# Substitutions in a nanobody against a DUF1653 protein

The target was a DUF1653 domain-containing protein from Candidatus Woesebacteria.

Target sequence, possibly one domain of the protein: MDHSTKKLDQQIAQAIQKVDIGGVYYHYKNSEKFYVVESVGFLEATEEVCVVYRALYDKGIVWVRTLENFIEKIGDTSRFVKVS

Starting nanobody, numbered sequentially along the chain: EVQLVESGGGLVQAGGFLRLSCELRGSIFSNGIDAWFRQAPGKEREFVAGMRDGTTFSEFVKGRFTISRDNAKSTVYLQMSSLKPEDTAIYFCARYDLRRGRLVVTGEWYWGRGTQVTVSS

Structure prediction before any mutation:
């Protein structure tokens, strides 16, 4: 197995310990608008792990953030708060 | 592989109530998301209510609509009360169901054909 592939697999394994794929979240600034985390992946250029999530409201736009930004703590809360 | 069959729509007077049903047929792989959406003529489809792992979440409509699930019947419900003419729409049952890949868990949205709810004044 390619060593670079093994590193990427380990990063994915670590990411799913921090974010729940299929989980429902809201942004801390608006608890009435929900998102579903649909997958995690990599930004090809930088190999940063990213979270892919979809709004349940409006047109259901798919958004992408780095894992670190998605899980960032804002005071006593998280940028995205898990509902379920 | 998952099929969603809605029923219970119809014509109802303002102030009335209605219970929509959504039977889930086929193989369900995980504790996914059960949801109801609606679309009125000339408007964007909008989220109404959802449920995952016993926890419900909804766009706030003052508690008029409640989602629930009967696991024994594989059926999801939307209990609608204090209905208003602006609730007139096609109501869609939806489910986000997770599938396990080799390295990544992914999911898929399944949609019913919808059921018409018409609220007369």
């Amino acid at each position: 197995m390619d060593h670079s592939t093994k590193k990427l697999d380990q990063q994915i394994a670590q990411a799913i310990q921090k974010v729940d794929i299929g989980g429902v979240y809201y942004h801390y600034k608006n608890s009435e608008k929900f998102y579903v985390v649909e997958s995690v992946g990599f930004l090809e250029a930088t190999e940063e792990v990213c979270v892919v999530y979809r709004a349940l409201y409006d047109k259901g736009i798919v958004w992408v953030r780095t894992l670190e930004n998605f899980i960032e703590k804002i005071g006593d809360t998280s940028r995205f708060v898990k509902v379920s | 592989e998952v099929q969603l069959v809605e029923s219970g729509g119809g014509l109802v007077q303002a102030g009335g109530f209605l219970r929509l049903s959504c039977e889930l047929r086929g193989s369900i792989f995980s504790n996914g998301i059960d949801a109801w959406f609606r679309q009125a003529p000339g408007k964007e489809r909008e989220f109404v209510a959802g449920m995952r792992d016993g926890t419900t979440f909804s766009e706030f409509v003052k508690g008029r609509f409640t989602i629930s699930r009967d696991n024994a019947k594989s059926t999801v419900y939307l209990q609608m009360s204090s209905l208003k003419p602006e609730d007139t729409a096609i109501y869609f049952c939806a489910r986000y169901d997770l599938r396990r890949g080799r390295l990544v868990v992914t999911g898929e949205w399944y949609w019913g054909r919808g059921t018409q709810v018409t609220v007369s004044s």

Every structure and outcome here came from a prediction model, and none was measured in the lab.

## Variant 1: D53S and S58K

Both substitutions fell in the nanobody's CDR2, where D53 grazed the target's S84 and S58 grazed its F34. The pair was predicted to weaken binding, so the starting design remained the parent sequence. S53 made no steady contact, and K58 still only brushed F34. Such faint contacts did little to explain the loss.

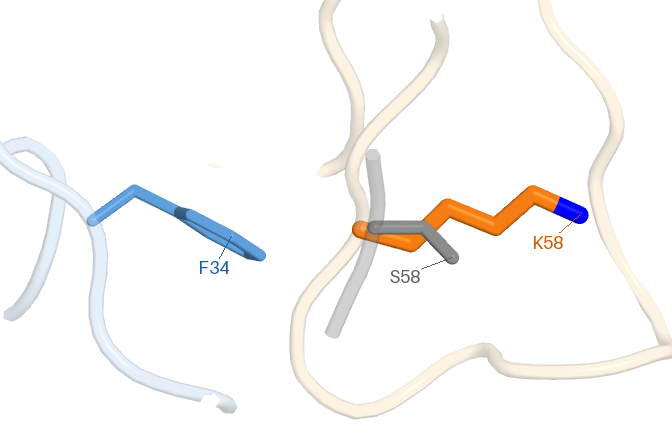
S58K beside the target's F34, with the old side chain gray, the new one orange and target residues blue. Throughout, dashed lines are the polar contacts of just the one model drawn; the text goes by what most predictions agree on, which may be fewer bonds.

## Variant 2: R52N and F57G

In CDR2, R52 formed a salt bridge with the target's D20 and hydrogen bonds to the backbone of G22 and S84, while lying near the like-charged K82. F57 rested against the target's V24, F34 and V83.

Predicted binding weakened sharply, and the model could not place the nanobody reliably. Asparagine is short and uncharged and glycine has no side chain, so a polar anchor and a hydrophobic one probably disappeared together.

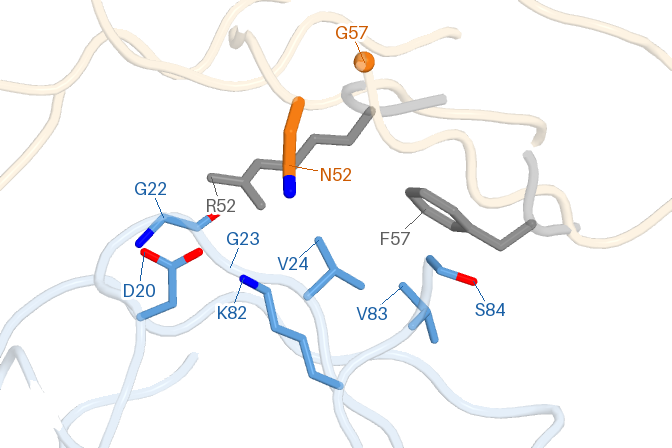
R52N and F57G near the target's D20, G22, V24, V83 and S84.

## Variant 3: D53Y and T55M

D53 lay at the fringe of the target's S84, and its CDR2 neighbor T55 sat against both V83 and S84. This variant was predicted to weaken binding. Y53 found no lasting partner, while M55 kept only S84, suggesting that the extra bulk added nothing useful at the end of the target's chain.

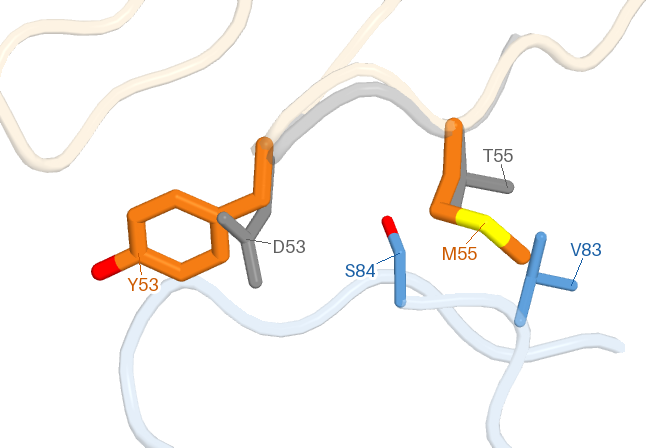
T55M and D53Y beside the target's V83 and S84.

## Variant 4: F57L and G107Y

F57 covered the target's hydrophobic V24, F34 and V83, whereas G107 in CDR3 had no steady contact. The model predicted much weaker binding and offered no dependable arrangement of the complex. Leucine may have covered the patch less well than a ring, or tyrosine may have crowded a loop that needed glycine's flexibility.

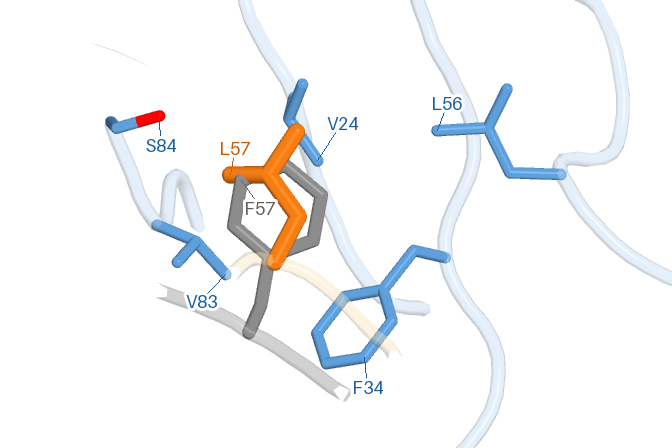
F57L with the target's V24, F34, L56, V83 and S84.

## Variant 5: R52N and W109N

R52 supplied the salt bridge to the target's D20. In CDR3, W109 donated a hydrogen bond to the target's E38 and leaned on its L56.

Together, the substitutions were predicted to weaken binding greatly, leaving the binding mode uncertain. Asparagine can form hydrogen bonds, but it probably lacked the reach to replace either residue.

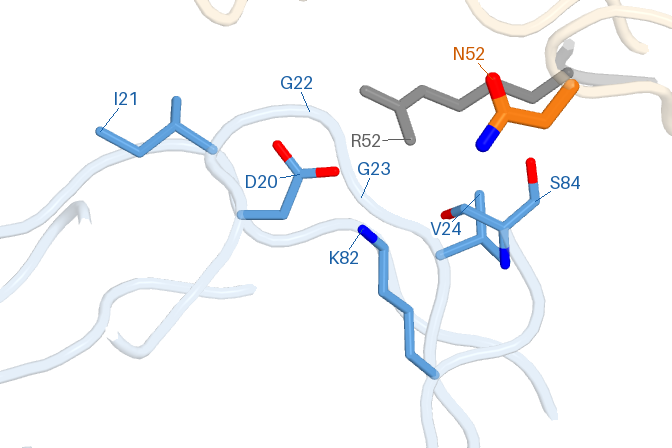
R52N, laid onto the parent's pose, near the target's D20, G22, K82 and S84.

## Variant 6: D53E, L98R and G107S

L98 in CDR3 nestled against the target's I21 and G22. D53 only skimmed the target's S84, and G107 had no regular partner.

Binding was predicted to weaken. R98 kept I21 but lost G22, E53 still skimmed S84, and S107 grazed E38. The nanobody's framework E44 gained a salt bridge to the target's K59, without rescuing the variant. A long, charged side chain may have been a poor match for the nonpolar surface at I21.

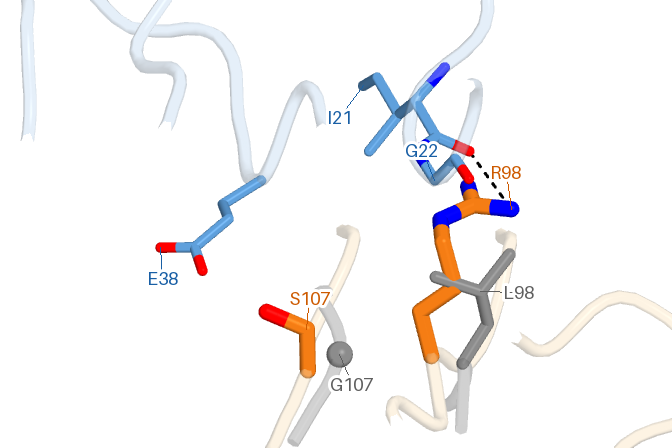
L98R and G107S near the target's I21, G22 and E38.

## Variant 7: R52K, L98V and L103G

R52 paired with the target's D20, and L98 lay against its I21 and G22. L103 in CDR3 lightly touched D9 and I12 on the target's helix.

Predicted binding was essentially unchanged, and the parent sequence stayed. K52 hydrogen-bonded to the G22 backbone and contacted V24 and S84, while the nanobody's R100 took over the D20 salt bridge. V98 and G103 made only glancing contacts. The framework's F47 left the target's F34 for Y57 and D58, so gains and losses may have canceled out.

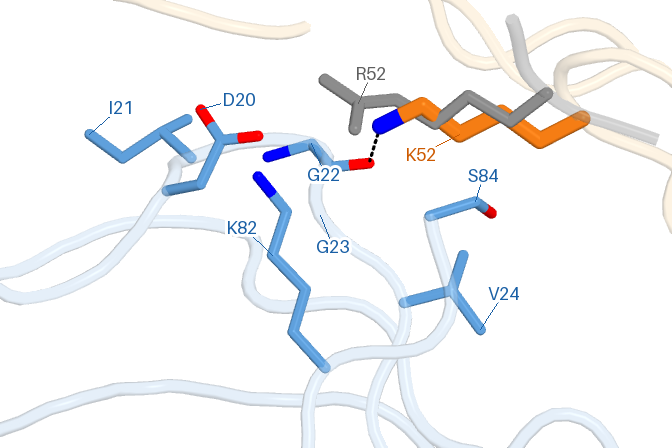
R52K near the target's D20, G22, V24 and S84.

## Variant 8: R52Y, Y96N and G107Q

Alongside the D20 partner R52 and the contact-free G107, this variant changed Y96, a CDR3 residue lying over the target's strand residues V36 and E38. A large weakening of binding was predicted, with no trustworthy complex. Losing the charge at 52 or the ring at 96 could each have mattered, as could replacing the glycine.

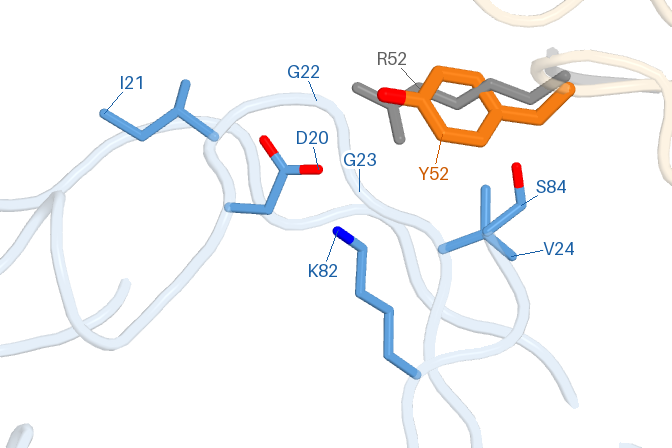
R52Y, laid onto the parent's pose, near the target's D20, G22, K82 and S84.

## Variant 9: N31D, I33L and T56V

In CDR1, I33 sat against the target's V24 and V36. Neither N31 nor CDR2's T56 made steady contact. The trio was predicted to strengthen binding and became the new parent sequence.

L33 kept both valines and D31 stayed clear of the target, but V56 now contacted V24, F34, V83 and S84. Trading threonine's hydroxyl for a methyl plausibly suited this largely hydrophobic patch, although no variant tested that substitution alone. The nanobody's D53 also gained a salt bridge with the target's K82, while approaching the like-charged D20. R52 exchanged its hydrogen bonds to G22 and S84 for one to the I21 backbone.

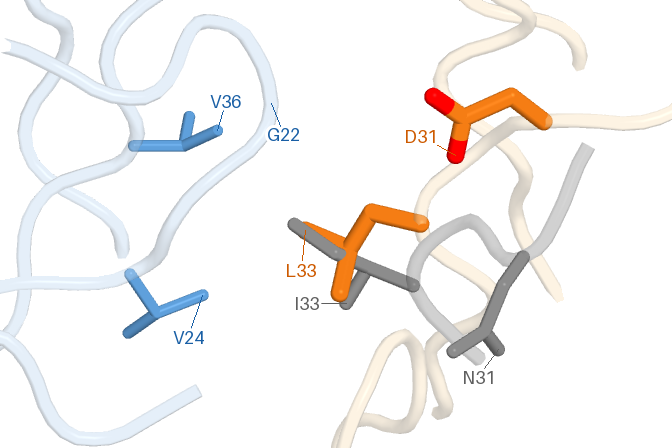
I33L and N31D, with the target's G22, V24 and V36.

## Variant 10: G54P and W109V

The backbone of G54 in CDR2 hydrogen-bonded to the target's S84, and W109 did the same to E38 through its side chain. This pair was predicted to weaken binding severely, and no reliable pose emerged. Proline stiffens a loop and lacks a backbone NH, while valine's side chain cannot donate a hydrogen bond, so both links were probably at risk.

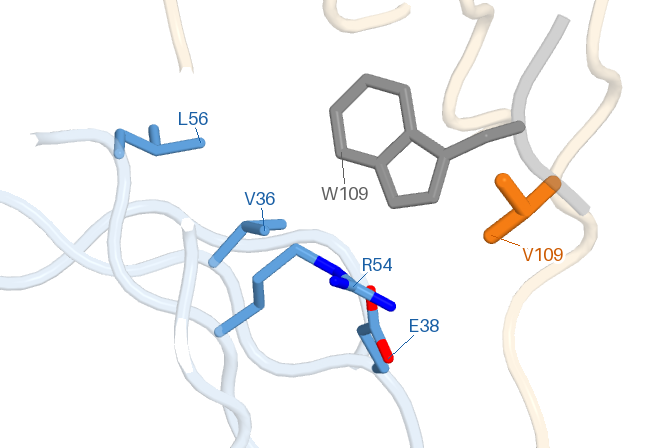
W109V near the target's V36, E38, R54 and L56.

## Variant 11: L33Q and W109H

L33 lay against the target's V24 and V36, and W109 hydrogen-bonded to its E38. Predicted binding fell steeply, and the model could not settle on a complex. Glutamine likely put a polar amide against two greasy valines. Histidine can donate a hydrogen bond, but its smaller ring may not have matched tryptophan's reach.

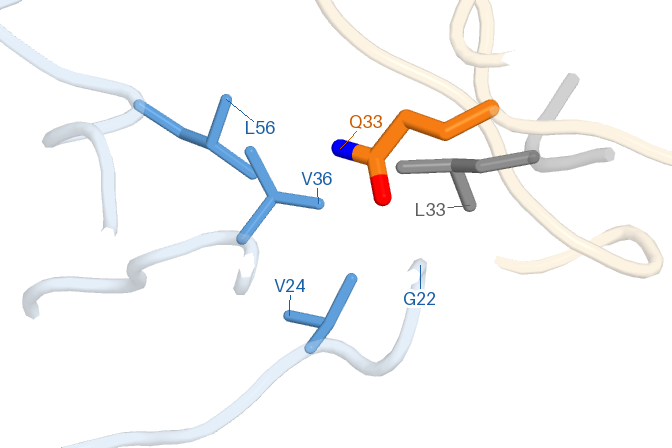
L33Q near the target's G22, V24, V36 and L56.

## Variant 12: L33M and L98N

These two leucines covered the target's V24 and V36, and its I21 and G22, respectively. Replacing them was predicted to weaken binding. M33 only brushed the valines and G22, and N98 only brushed I21, which also lost contact with the nanobody's V105. Despite a few gains elsewhere, looser hydrophobic packing was the likely cost.

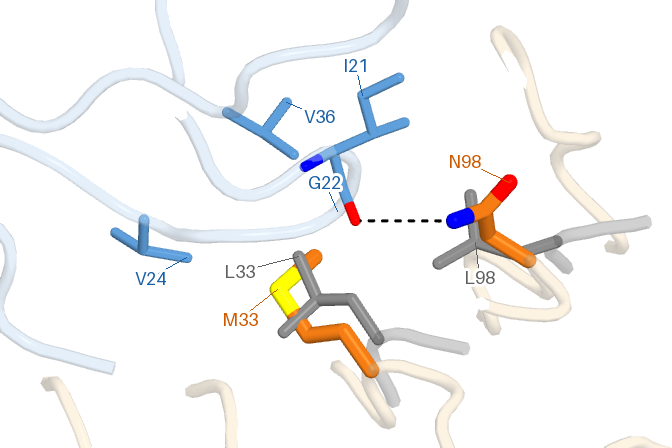
L33M and L98N with the target's I21, G22, V24 and V36.

## Variant 13: Y96E and E108L

Y96 rested on the target's E38 and hydrogen-bonded to its backbone, while E108 in CDR3 had no steady contact. The prediction was for far weaker binding, with the nanobody's placement in doubt. Glutamate at 96 removed the ring and may have repelled E38, though a contribution from E108L could not be excluded.

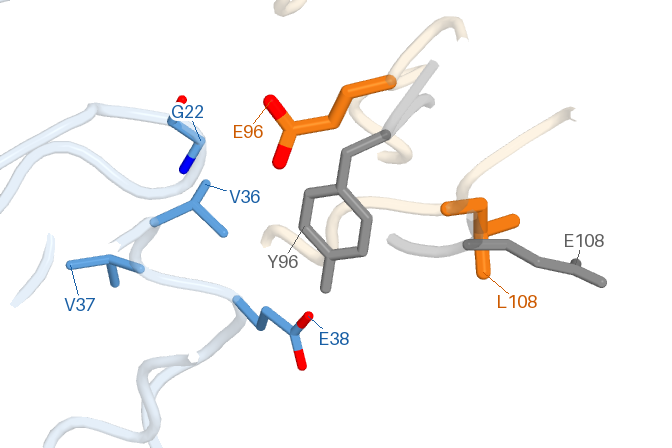
Y96E and E108L, with the target's G22, V36, V37 and E38.

## Variant 14: S58T and Y96R

S58 just reached the target's F34, and Y96 engaged both the side chain and backbone of its E38. This variant was predicted to weaken binding substantially, and the pose shifted.

T58 still grazed F34. R96 formed a salt bridge with E38 but came near the target's positive R54, and the nanobody lost its L33 contact with V36 and its F37 contact with L56. With asparagine, glutamate and arginine all appearing in poor variants, position 96 seemed to need tyrosine's shape more than a charge.

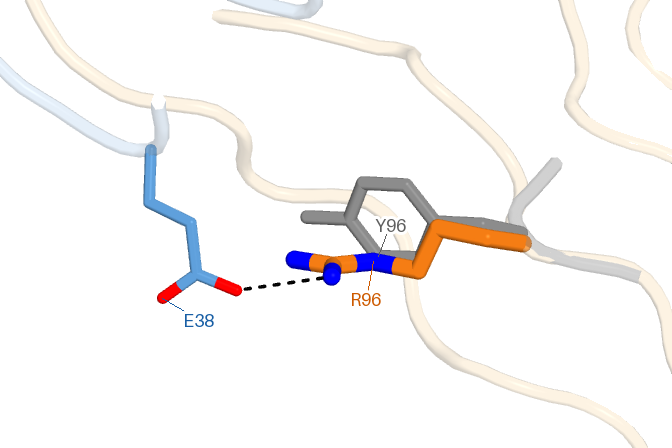
Y96R beside the target's E38, with the old nanobody laid onto the new pose.

## Variant 15: R52K and L98V

R52 bridged to the target's D20, hydrogen-bonded to the I21 backbone and touched G22, with K82's positive charge nearby. L98 contacted I21 and G22. The pair was predicted to strengthen binding and was carried forward as the parent sequence.

K52 kept D20 and G22, made a backbone hydrogen bond to S84 and no longer sat close to K82, perhaps easing repulsion. V98 held I21, while the nanobody's Y96 picked up G22. The same substitutions had been part of the neutral variant 7, so either L103G or the earlier parent may have masked their benefit.

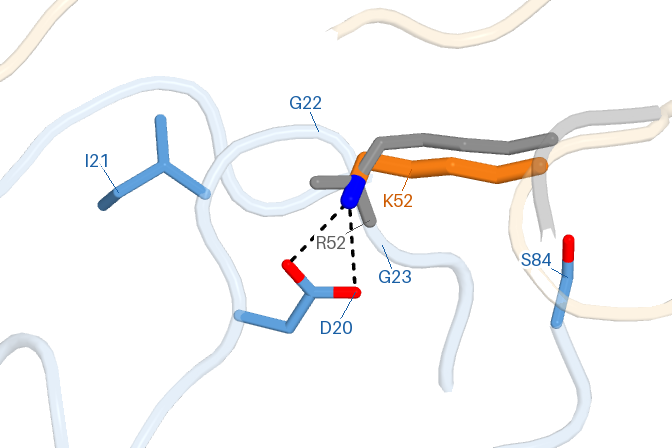
R52K near the target's D20, I21, G22 and S84.

## Variant 16: K52R and F57Y

K52 held the salt bridge to the target's D20, and F57 by now only grazed its F34. Weaker binding was predicted for this combination. R52 kept the bridge but again approached K82, Y57 still grazed F34, and the nanobody's V56 lost the target's V24 and S84. That fit a preference for lysine in this parent, though the added hydroxyl at 57 could also have contributed.

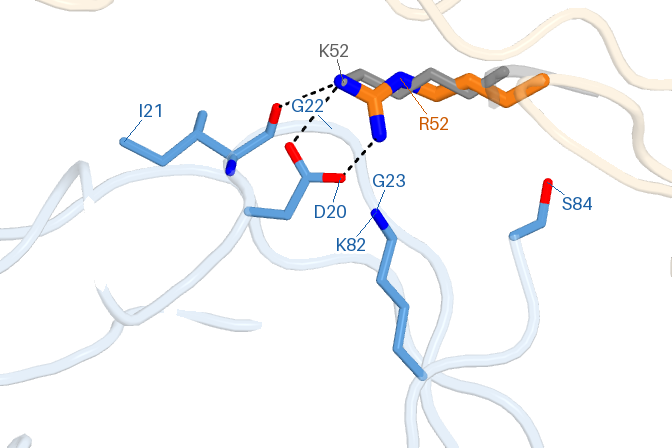
K52R near the target's D20, G22, K82 and S84.

## Variant 17: R102G and T106S

In CDR3, R102 had no steady partner, and T106 lightly touched the target's I21, E38 and S39. The substitutions left predicted binding about the same and were not kept. G102 made no lasting contact and S106 brushed only E38, suggesting that neither original side chain carried much of the interface.

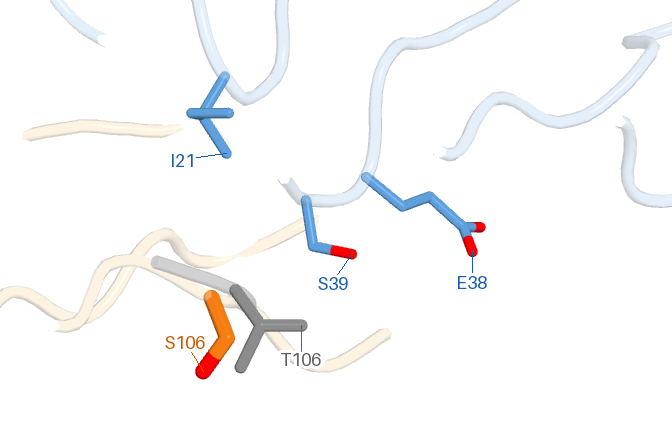
T106S near the target's I21, E38 and S39.

## Variant 18: D53G and G107T

D53 formed a salt bridge with the target's K82 while lying near its D20, and G107 skimmed E38. The changes were predicted to weaken binding. G53 lost steady contact, and T107 only grazed I21 and E38. The K82 bridge may have been worth more than relief from D20's like charge, but every replacement of G107 had also accompanied a predicted loss.

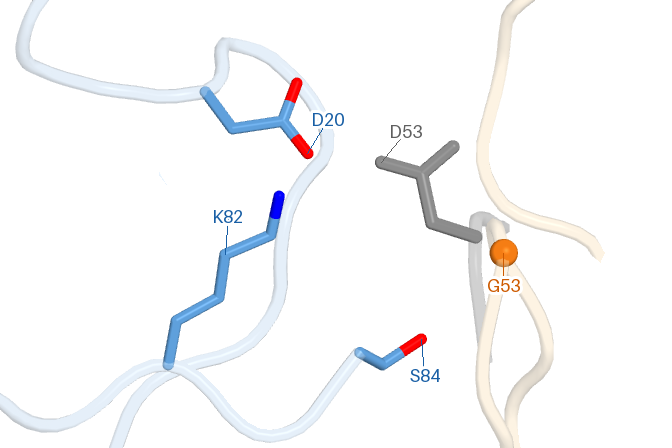
D53G near the target's D20, K82 and S84.

## Variant 19: F29S and R102G

Neither F29 in CDR1 nor R102 in CDR3 touched the target consistently. This pair was predicted to strengthen binding and became the parent sequence. S29 remained out of contact, and G102 just reached the target's I16, too little to explain the gain. R102G had been part of a neutral pair in variant 17, so F29S may have helped indirectly, perhaps through loop shape.

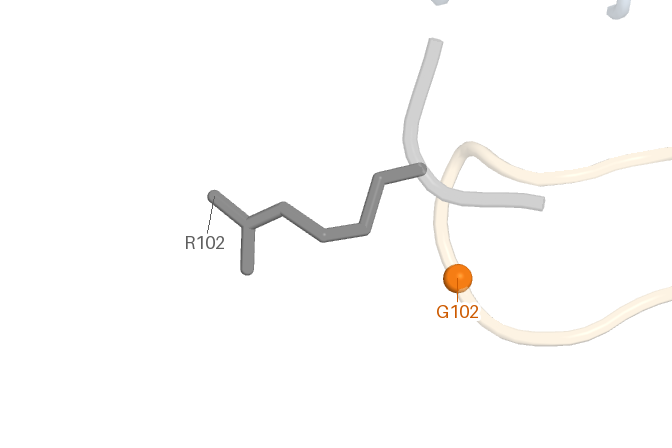
R102G, with the old nanobody laid onto the new pose and no target residue close enough to draw.

## The final design and what the target favored

Variant 19 was the best overall, with a confidently modelled interface and much stronger predicted binding than the start. It carried F29S, N31D, I33L, R52K, T56V, L98V and R102G.

Final sequence: EVQLVESGGGLVQAGGFLRLSCELRGSISSDGLDAWFRQAPGKEREFVAGMKDGTVFSEFVKGRFTISRDNAKSTVYLQMSSLKPEDTAIYFCARYDVRRGGLVVTGEWYWGRGTQVTVSS

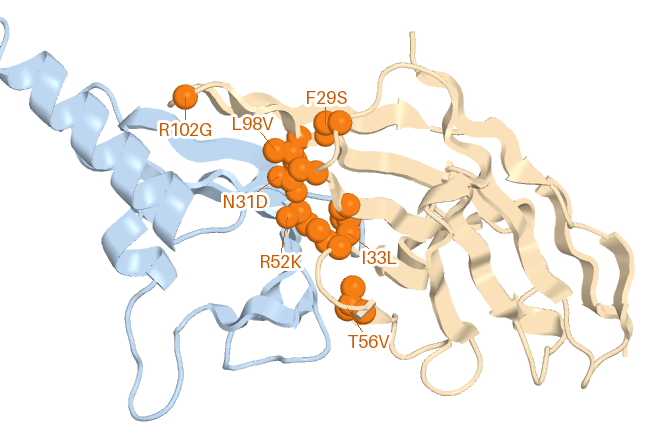
The final complex, with the target pale blue, the nanobody pale orange and side chains that differ from the start as orange spheres.

Because substitutions came in groups, preferences at single positions remained inferences. The predictions favored hydrophobic cover for the target's strands: leucine at nanobody position 33 against V24 and V36, valine at 56 against V24, F34 and V83, and framework F37 and F47 against L56. In CDR3, nonpolar V98 and V105 covered the target's I21, and L103 met its helix.

Around that core, the predictions favored a positive residue at nanobody position 52, preferably lysine, sharing the target's D20 with R100. They also favored D53 opposite the target's K82, E44 opposite its K59, and the aromatic Y96 and W109 at its E38.

The predictions argued against neutral residues at nanobody position 52, polar ones at 33 or 98, proline at 54, and replacing F57, Y96, G107 or W109. A new salt bridge did not rescue variants that gave up close packing.